Q: The target is a carrier domain-containing protein from Actinomycetes.

Target sequence: MGTMTDDIGELMSVVAHTMGDVLLRAPLAPTEDFFDCGGDSMRAVEVLSRLIERYEPVGEEAVERLRSELLTVIFDDASPAALASVIVDHSGIEVET

Starting binder: SNLYDELAEALKNGDDADFFDELYEKARELRKLLKEIAKENPDDEEILKRIKKIRKRIKNFIDELEDYAEEKLEEARQ

Here is the predicted structure of the unmutated complex.
């Protein structure tokens, strides 16, 4: 697929396009917050559903952790960069710190 | 029974009912956790400011999910 750098850039792009698709607009920029761009809670649920399905890790505990962490981060910083970082940390995709 | 049990019943024809219930419960758990974190860090202005922002978004999320549940229950009663 790609290097670790390509993986996080690819993830940010996927999140940005998912958010844009749900909001019926162009993809969000990496630091644009979903709720500041007109998102509401039900559209946020749809974004989370799509991302969890796509990046589901192995094991019930890992899935529950990814779900919990994505929900937590979206209330704090609902940007493509922030969600991509959580996915990297919790989905089984490894990125060197 | 609570509002969320009624929502789950009304949405049984959709695959999303369990997911909404899980997110609603997680949001309520997070709200409780943030309250505890705020109590544990009364002098940390940065943490408290961040918690205030997150709690506002959680409140909106819970309210909007409850509004959605009310709407779907009304549709099911017709």
């Amino acid at each position: 697929m790609g290097t670790m750098t390509d993986d996080i850039g690819e993830l940010m792009s996927v999140v940005a396009h998912t958010m844009g698709d749900v909001l019926l607009r162009a993809p969000l920029a990496p630091t644009e917050d979903f709720f500041d761009c007109g998102g509401d809670s039900m559209r946020a649920v749809e974004v989370l559903s799509r991302l969890i399905e796509r990046y589901e890790p192995v094991g019930e505990e890992a899935v529950e952790r990814l779900r919990s962490e994505l929900l937590t981060v979206i209330f704090d910083d609902a940007s493509p960069a922030a969600l991509a970082s959580v996915i990297v940390d919790h989905s089984g995709i490894e990125v060197e710190t | 029974s609570n509002l969320y049990d009624e929502l789950a019943e009304a949405l049984k024809n959709g695959d999303d009912a369990d997911f909404f219930d899980e997110l609603y419960e997680k949001a309520r758990e997070l709200r409780k956790l943030l309250k505890e974190i705020a109590k544990e860090n009364p002098d940390d202005e940065e943490i408290l400011k961040r918690i205030k922002k997150i709690r506002k978004r959680i409140k909106n999320f819970i309210d909007e999910l409850e509004d959605y549940a009310e709407e779907k229950l009304e549709e099911a009663r017709q």

A: All structures and binding effects here come from computation, not measurement.

Q: How does mutating binder Ala27 to Val and Arg50 to His affect binding?

A: The variant probably underperforms the parent sequence, which stays. Val27 still touches target Phe75, but the salt bridge to target Asp76 becomes a hydrogen bond, and binder Phe19 and Leu23 lose some packing.

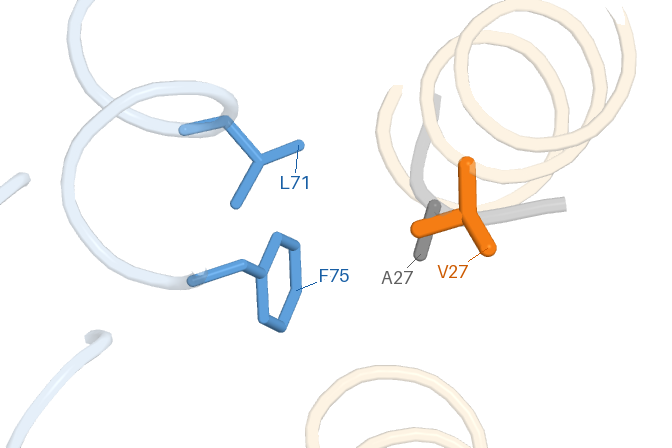
Ala27 to Val near target Leu71 and Phe75, with the old side chain gray, the new orange and target residues blue. Dashes in these pictures mark polar contacts in a single prediction; the text follows the consensus of the predictions, so the two can differ.

Q: What happens with Phe20 to Ile and Arg50 to Glu?

A: Predicted affinity falls. Ile20 only grazes target Met42 and Val45, where the ring packed. Glu50 replaces the salt bridge to target Asp76 with a like charge, presumably repelling it.

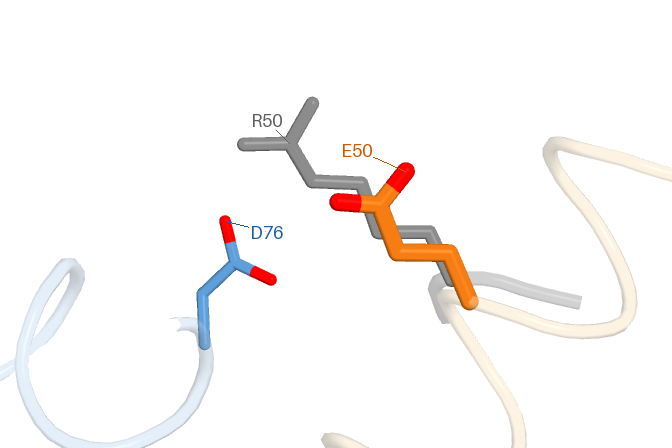
Arg50 to Glu near target Asp76.

Q: Can Phe19 to Asp with Ile54 to Trp out-bind the parent sequence?

A: No, the prediction is roughly a tie, so neither is kept. Asp19 trades hydrophobic packing for a hydrogen bond to target Ser49 and a salt bridge to target Arg67, which binder Glu22 loses. Trp54 reaches target Thr72 and hydrogen-bonds to target Asp76, perhaps compensating.

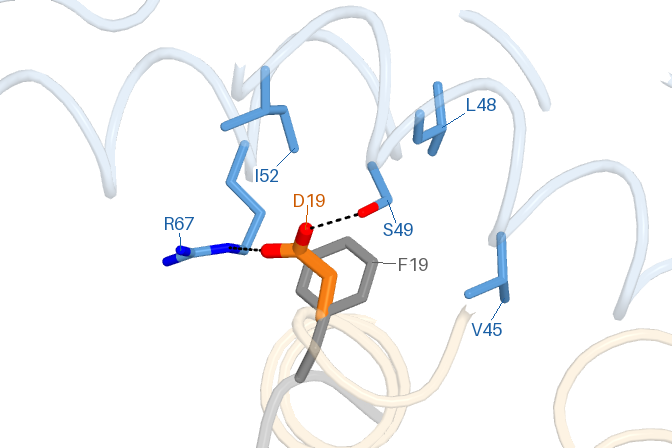
Phe19 to Asp near target Val45, Leu48, Ser49, Ile52 and Arg67.

Q: Do Asn60 to His and Leu65 to Trp give better affinity?

A: No, poorer predicted affinity. Position 60 stays peripheral. Trp65 keeps target Met42 and reaches target Val45, but binder Phe61 loses that valine, suggesting crowding.

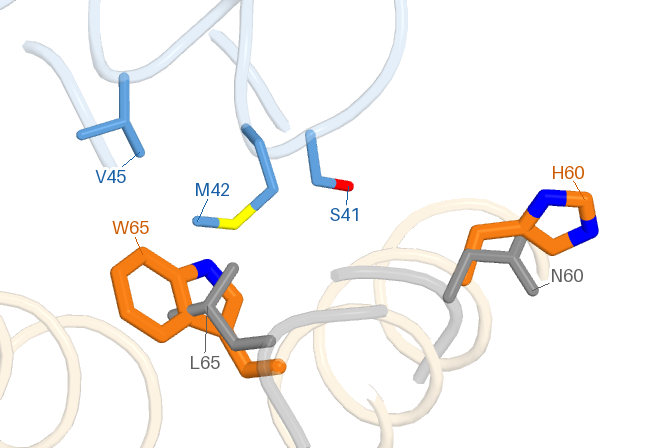
Leu65 to Trp and Asn60 to His near target Ser41, Met42 and Val45.

Q: In brief, what follows from Lys53 to Arg and Phe61 to Trp?

A: A large predicted decline. Arg53 adds a salt bridge to target Asp76, while Trp61 gains target Phe35, Ala44 and Ile74 but loses Leu71. Despite the added contacts, the larger ring may fit poorly.

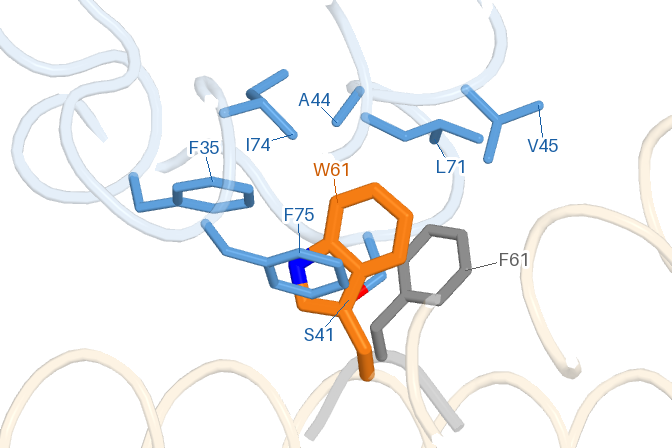
Phe61 to Trp near target Phe35, Ala44, Leu71 and Ile74.

Q: Where does Ile58 to Met with Glu64 to Thr stand?

A: Behind the parent sequence, as modelled. Met58 still meets target Phe75, but the shorter Thr64 loses glutamate's hydrogen bonds to the backbone and side chain of target Ser41. Binder Phe19 and Leu23 also shed contacts.

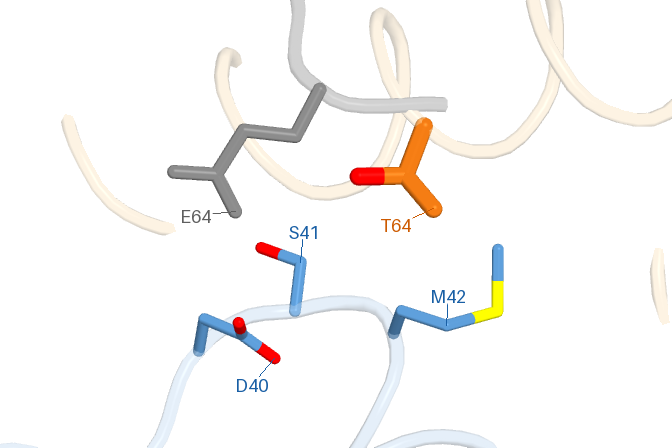
Glu64 to Thr near target Asp40, Ser41 and Met42.

Q: How does the step with Ile54 to Thr and Glu64 to Arg compare?

A: It is expected to underperform by a wide margin. Thr54 keeps target Phe75 but leaves Asp76, and Arg64 touches target Ser41 without hydrogen bonding. That site seems to want an acceptor, which arginine's side chain lacks.

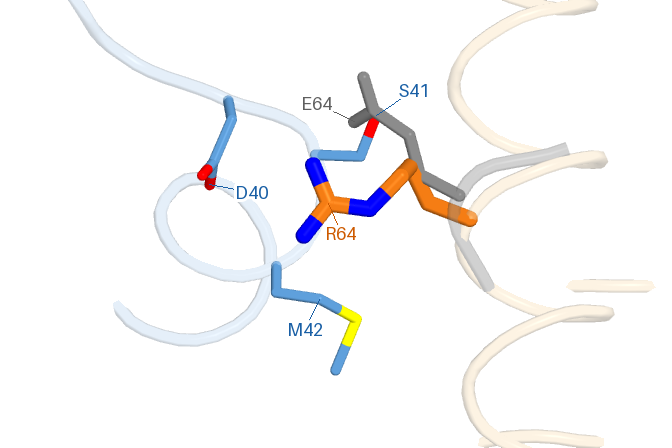
Glu64 to Arg near target Asp40, Ser41 and Met42.

Q: What happens with Leu30 to Ala and Leu65 to Ala?

A: Computed affinity falls steeply. Leu30 covered target Thr72 and Phe75, and Leu65 covered target Met42. Neither alanine holds a steady contact, probably because a methyl group is too short.

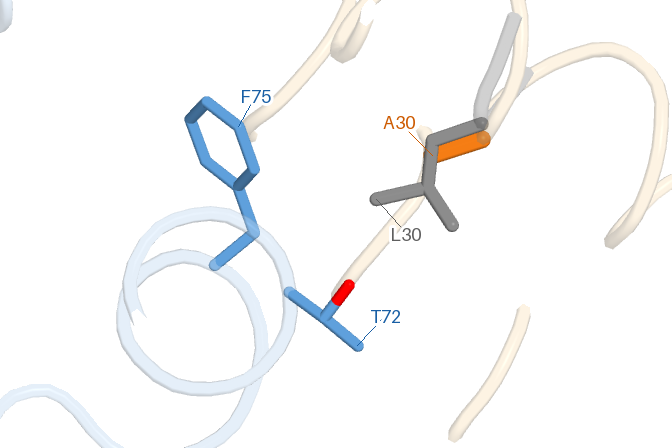
Leu30 to Ala near target Thr72 and Phe75.

Q: Can Phe19 to Val with Phe61 to His beat the parent sequence?

A: No, it is predicted to fall far short. Both phenylalanines lay on a largely hydrophobic surface around target Val45, which smaller or more polar residues may cover poorly. The variant cannot be placed reliably, so its contacts are unknown.

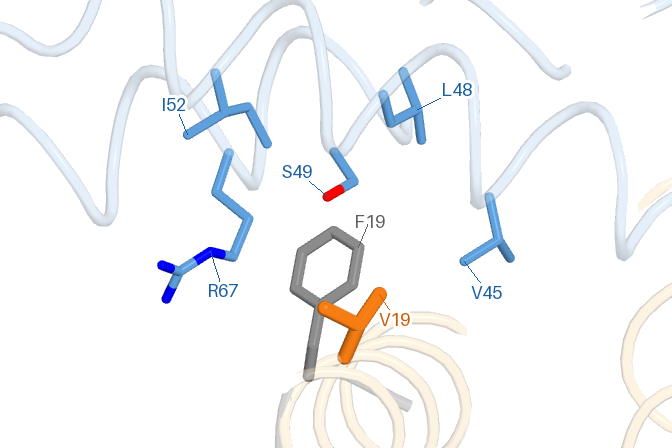
Phe19 to Val, overlaid on the parent's pose, near target Val45, Ile52 and Arg67.

Q: Do Arg57 to Met and Glu64 to Ser improve affinity?

A: No, predicted affinity is much poorer, and the binding geometry is uncertain. Methionine cannot replace arginine's salt bridges to target Asp33 and Asp36, and serine may not reach target Ser41.

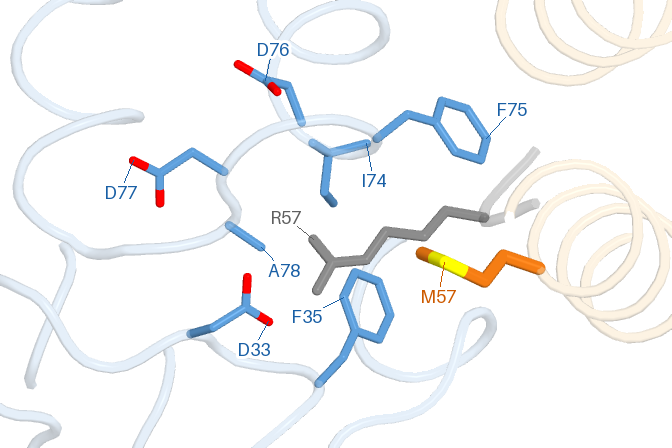
Arg57 to Met near target Asp33, Phe35 and Phe75.

Q: What is the short verdict on Asp18 to Glu and Lys26 to Ile?

A: Predicted improvement, so both enter the parent sequence. Position 18 has no stable target contact either way. Lys26 only brushed target Leu71, whereas Ile26 rests against it and target Ser68, plausibly extending the hydrophobic interface. Binder Leu23 also gains target Arg67.

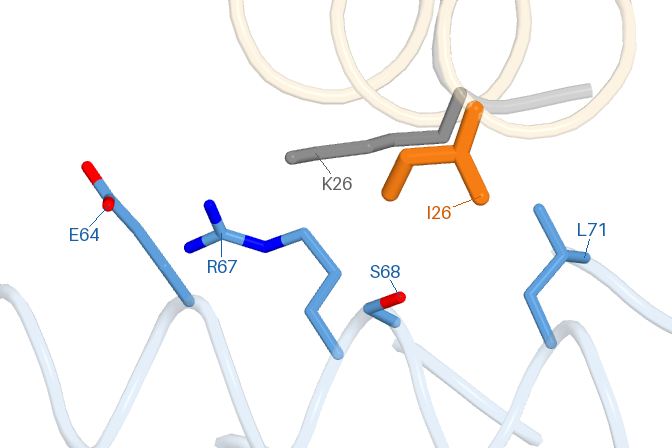
Lys26 to Ile near target Arg67, Ser68 and Leu71.

Q: Where does Ile26 to Lys with Tyr68 to Phe land?

A: Behind the new parent sequence in predicted binding. Phe68 touches target Met42 as tyrosine did, while Lys26 gives up the packing against target Ser68 and Leu71, the likelier cause.

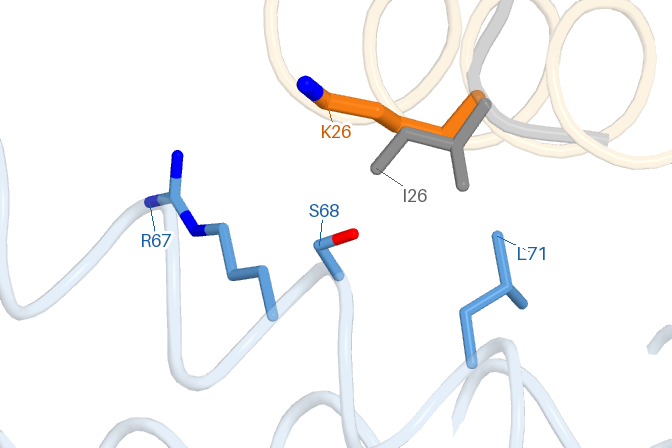
Ile26 to Lys near target Arg67, Ser68 and Leu71.

Q: How do Leu23 to Phe and Tyr68 to Trp fare?

A: The pair is predicted to underperform. Phe23 keeps target Leu71 and gains Phe75, but loses target Val45 and Arg67, so leucine's shape may fit better. Trp68 finds no partner beyond target Met42.

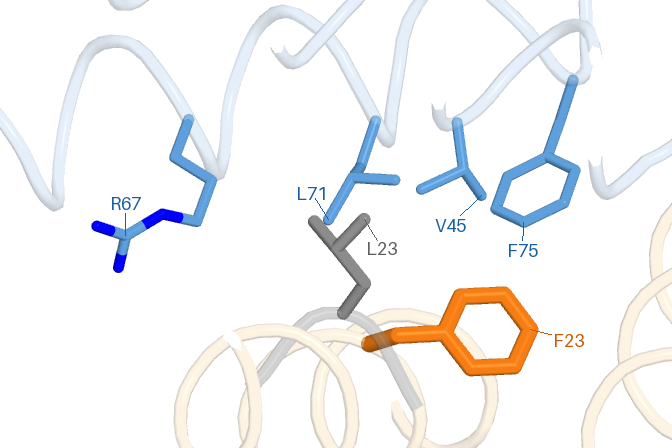
Leu23 to Phe near target Val45, Arg67, Leu71 and Phe75.

Q: What happens to affinity with Phe20 to Leu and Glu22 to Ser?

A: Predicted affinity rises, and both mutations join the parent sequence. Leu20 keeps target Val45 but leaves Met42, and Ser22 swaps the salt bridge to target Arg67 for a hydrogen bond. Binder Ile26 gains that arginine, while binder Phe19 loses target Val45. These exchanges do not clearly explain the gain.

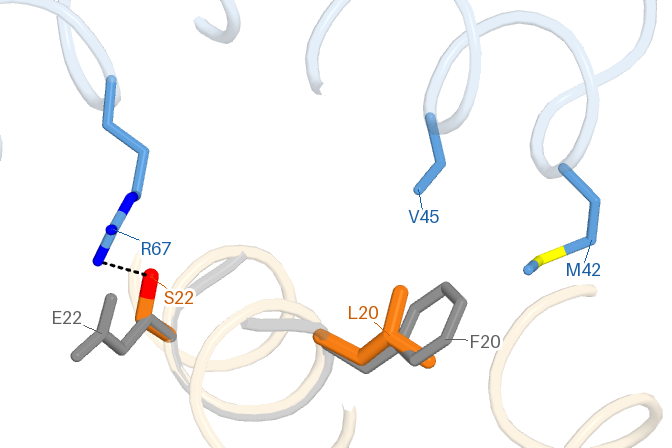
Phe20 to Leu and Glu22 to Ser near target Met42, Val45 and Arg67.

Q: Can Lys53 to Phe with Asn60 to Ile out-bind that design?

A: No, it roughly ties in the prediction and is not kept. Phe53 loses the hydrogen bond to target Asp76's backbone, and position 60 still only skims target Ser41. Both positions look peripheral.

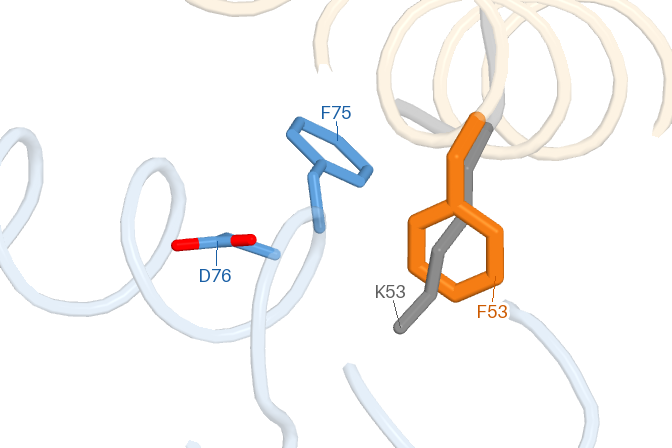
Lys53 to Phe near target Phe75 and Asp76.

Q: Does the step with Arg57 to Leu and Ile58 to Val give better affinity?

A: No, far poorer computed affinity, with no dependable placement on the target. Leucine cannot pair with target Asp33 and Asp36 as arginine did, and the shorter valine may cover target Phe75 less well.

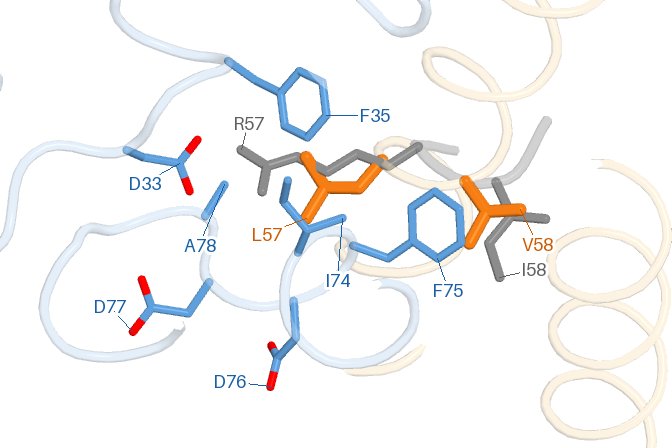
Arg57 to Leu and Ile58 to Val, overlaid on the parent's pose, near target Asp33, Phe35 and Phe75.

Q: Briefly, what comes of Leu23 to Ile and Ala27 to Met?

A: A steep predicted decline. The binder shifts: Ile23 keeps target Val45 but loses Arg67 and Leu71, and binder Phe19 and Leu20 lose packing. Met27 still touches target Phe75. Its bulk, or isoleucine's branching near the backbone, may displace the helix.

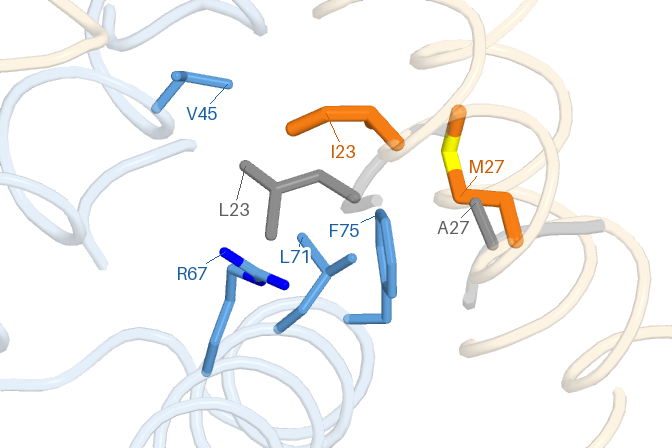
Leu23 to Ile and Ala27 to Met near target Val45, Arg67, Leu71 and Phe75.

Q: Where does Lys53 to Phe with Tyr68 to Phe stand?

A: About level in predicted binding, so the parent sequence stays. Phe53 leans on target Asp76 instead of hydrogen bonding, and Phe68 keeps target Met42, suggesting that the tyrosine hydroxyl matters little.

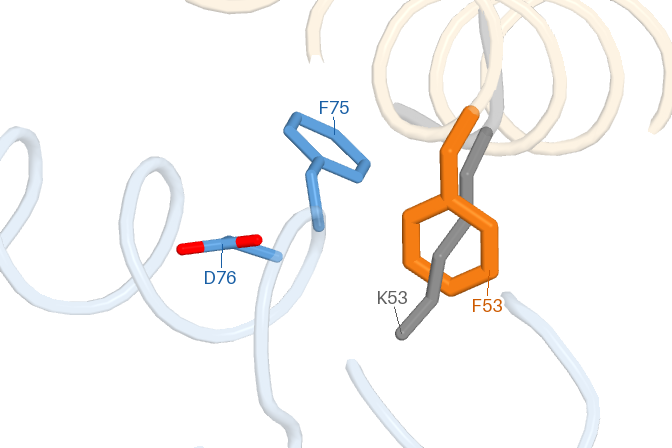
Lys53 to Phe beside target Phe75 and Asp76.

Q: How does Phe61 to Met with Glu64 to Gln compare?

A: It is predicted to underperform badly. Met61 gains target Phe35 but loses Val45 and Leu71, and contacts along the binder's second helix rearrange. Gln64 keeps the hydrogen bonds to target Ser41, so the missing ring or charge may be responsible.

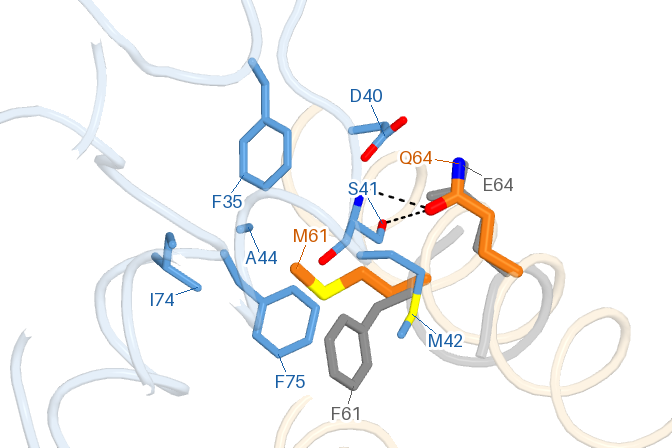
Phe61 to Met and Glu64 to Gln near target Phe35, Ser41 and Phe75.

Q: Which design is best overall?

A: The one carrying Asp18 to Glu, Phe20 to Leu, Glu22 to Ser and Lys26 to Ile, predicted to bind far better than the start: SNLYDELAEALKNGDDAEFLDSLYEIARELRKLLKEIAKENPDDEEILKRIKKIRKRIKNFIDELEDYAEEKLEEARQ

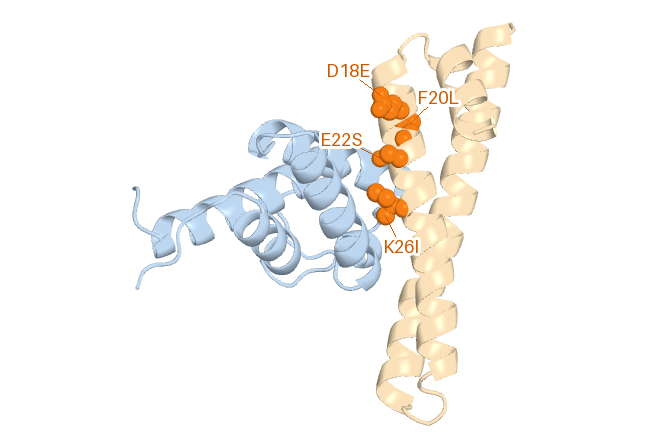
The final complex, with the target pale blue, the binder pale orange and mutated side chains as orange spheres.

Q: What does this target want from a binder?

A: The predictions favor closely fitted hydrophobic side chains on the binder's second and third helices, though paired mutations make each position's role an inference. Binder Leu23, Ile26 and Phe61 cover target Leu71, while binder Ala27, Leu30, Ile54, Ile58 and Phe61 surround target Phe75. Binder Phe19 meets target Ile52, binder Leu20 meets target Val45, and binder Leu65 and Tyr68 cover target Met42.

Around that core, they favor arginines at binder positions 50 and 57 facing the target's aspartates, and glutamate at 64 hydrogen bonding to target Ser41. A serine at binder position 22 appears sufficient beside target Arg67, and binder positions 53 and 60 seem tolerant.

They argue against placing an acid beside target Asp76, replacing binder Arg57, Phe61 or Glu64, trimming the interface leucines, reshaping binder Leu23, or adding bulk at binder positions 27 and 65.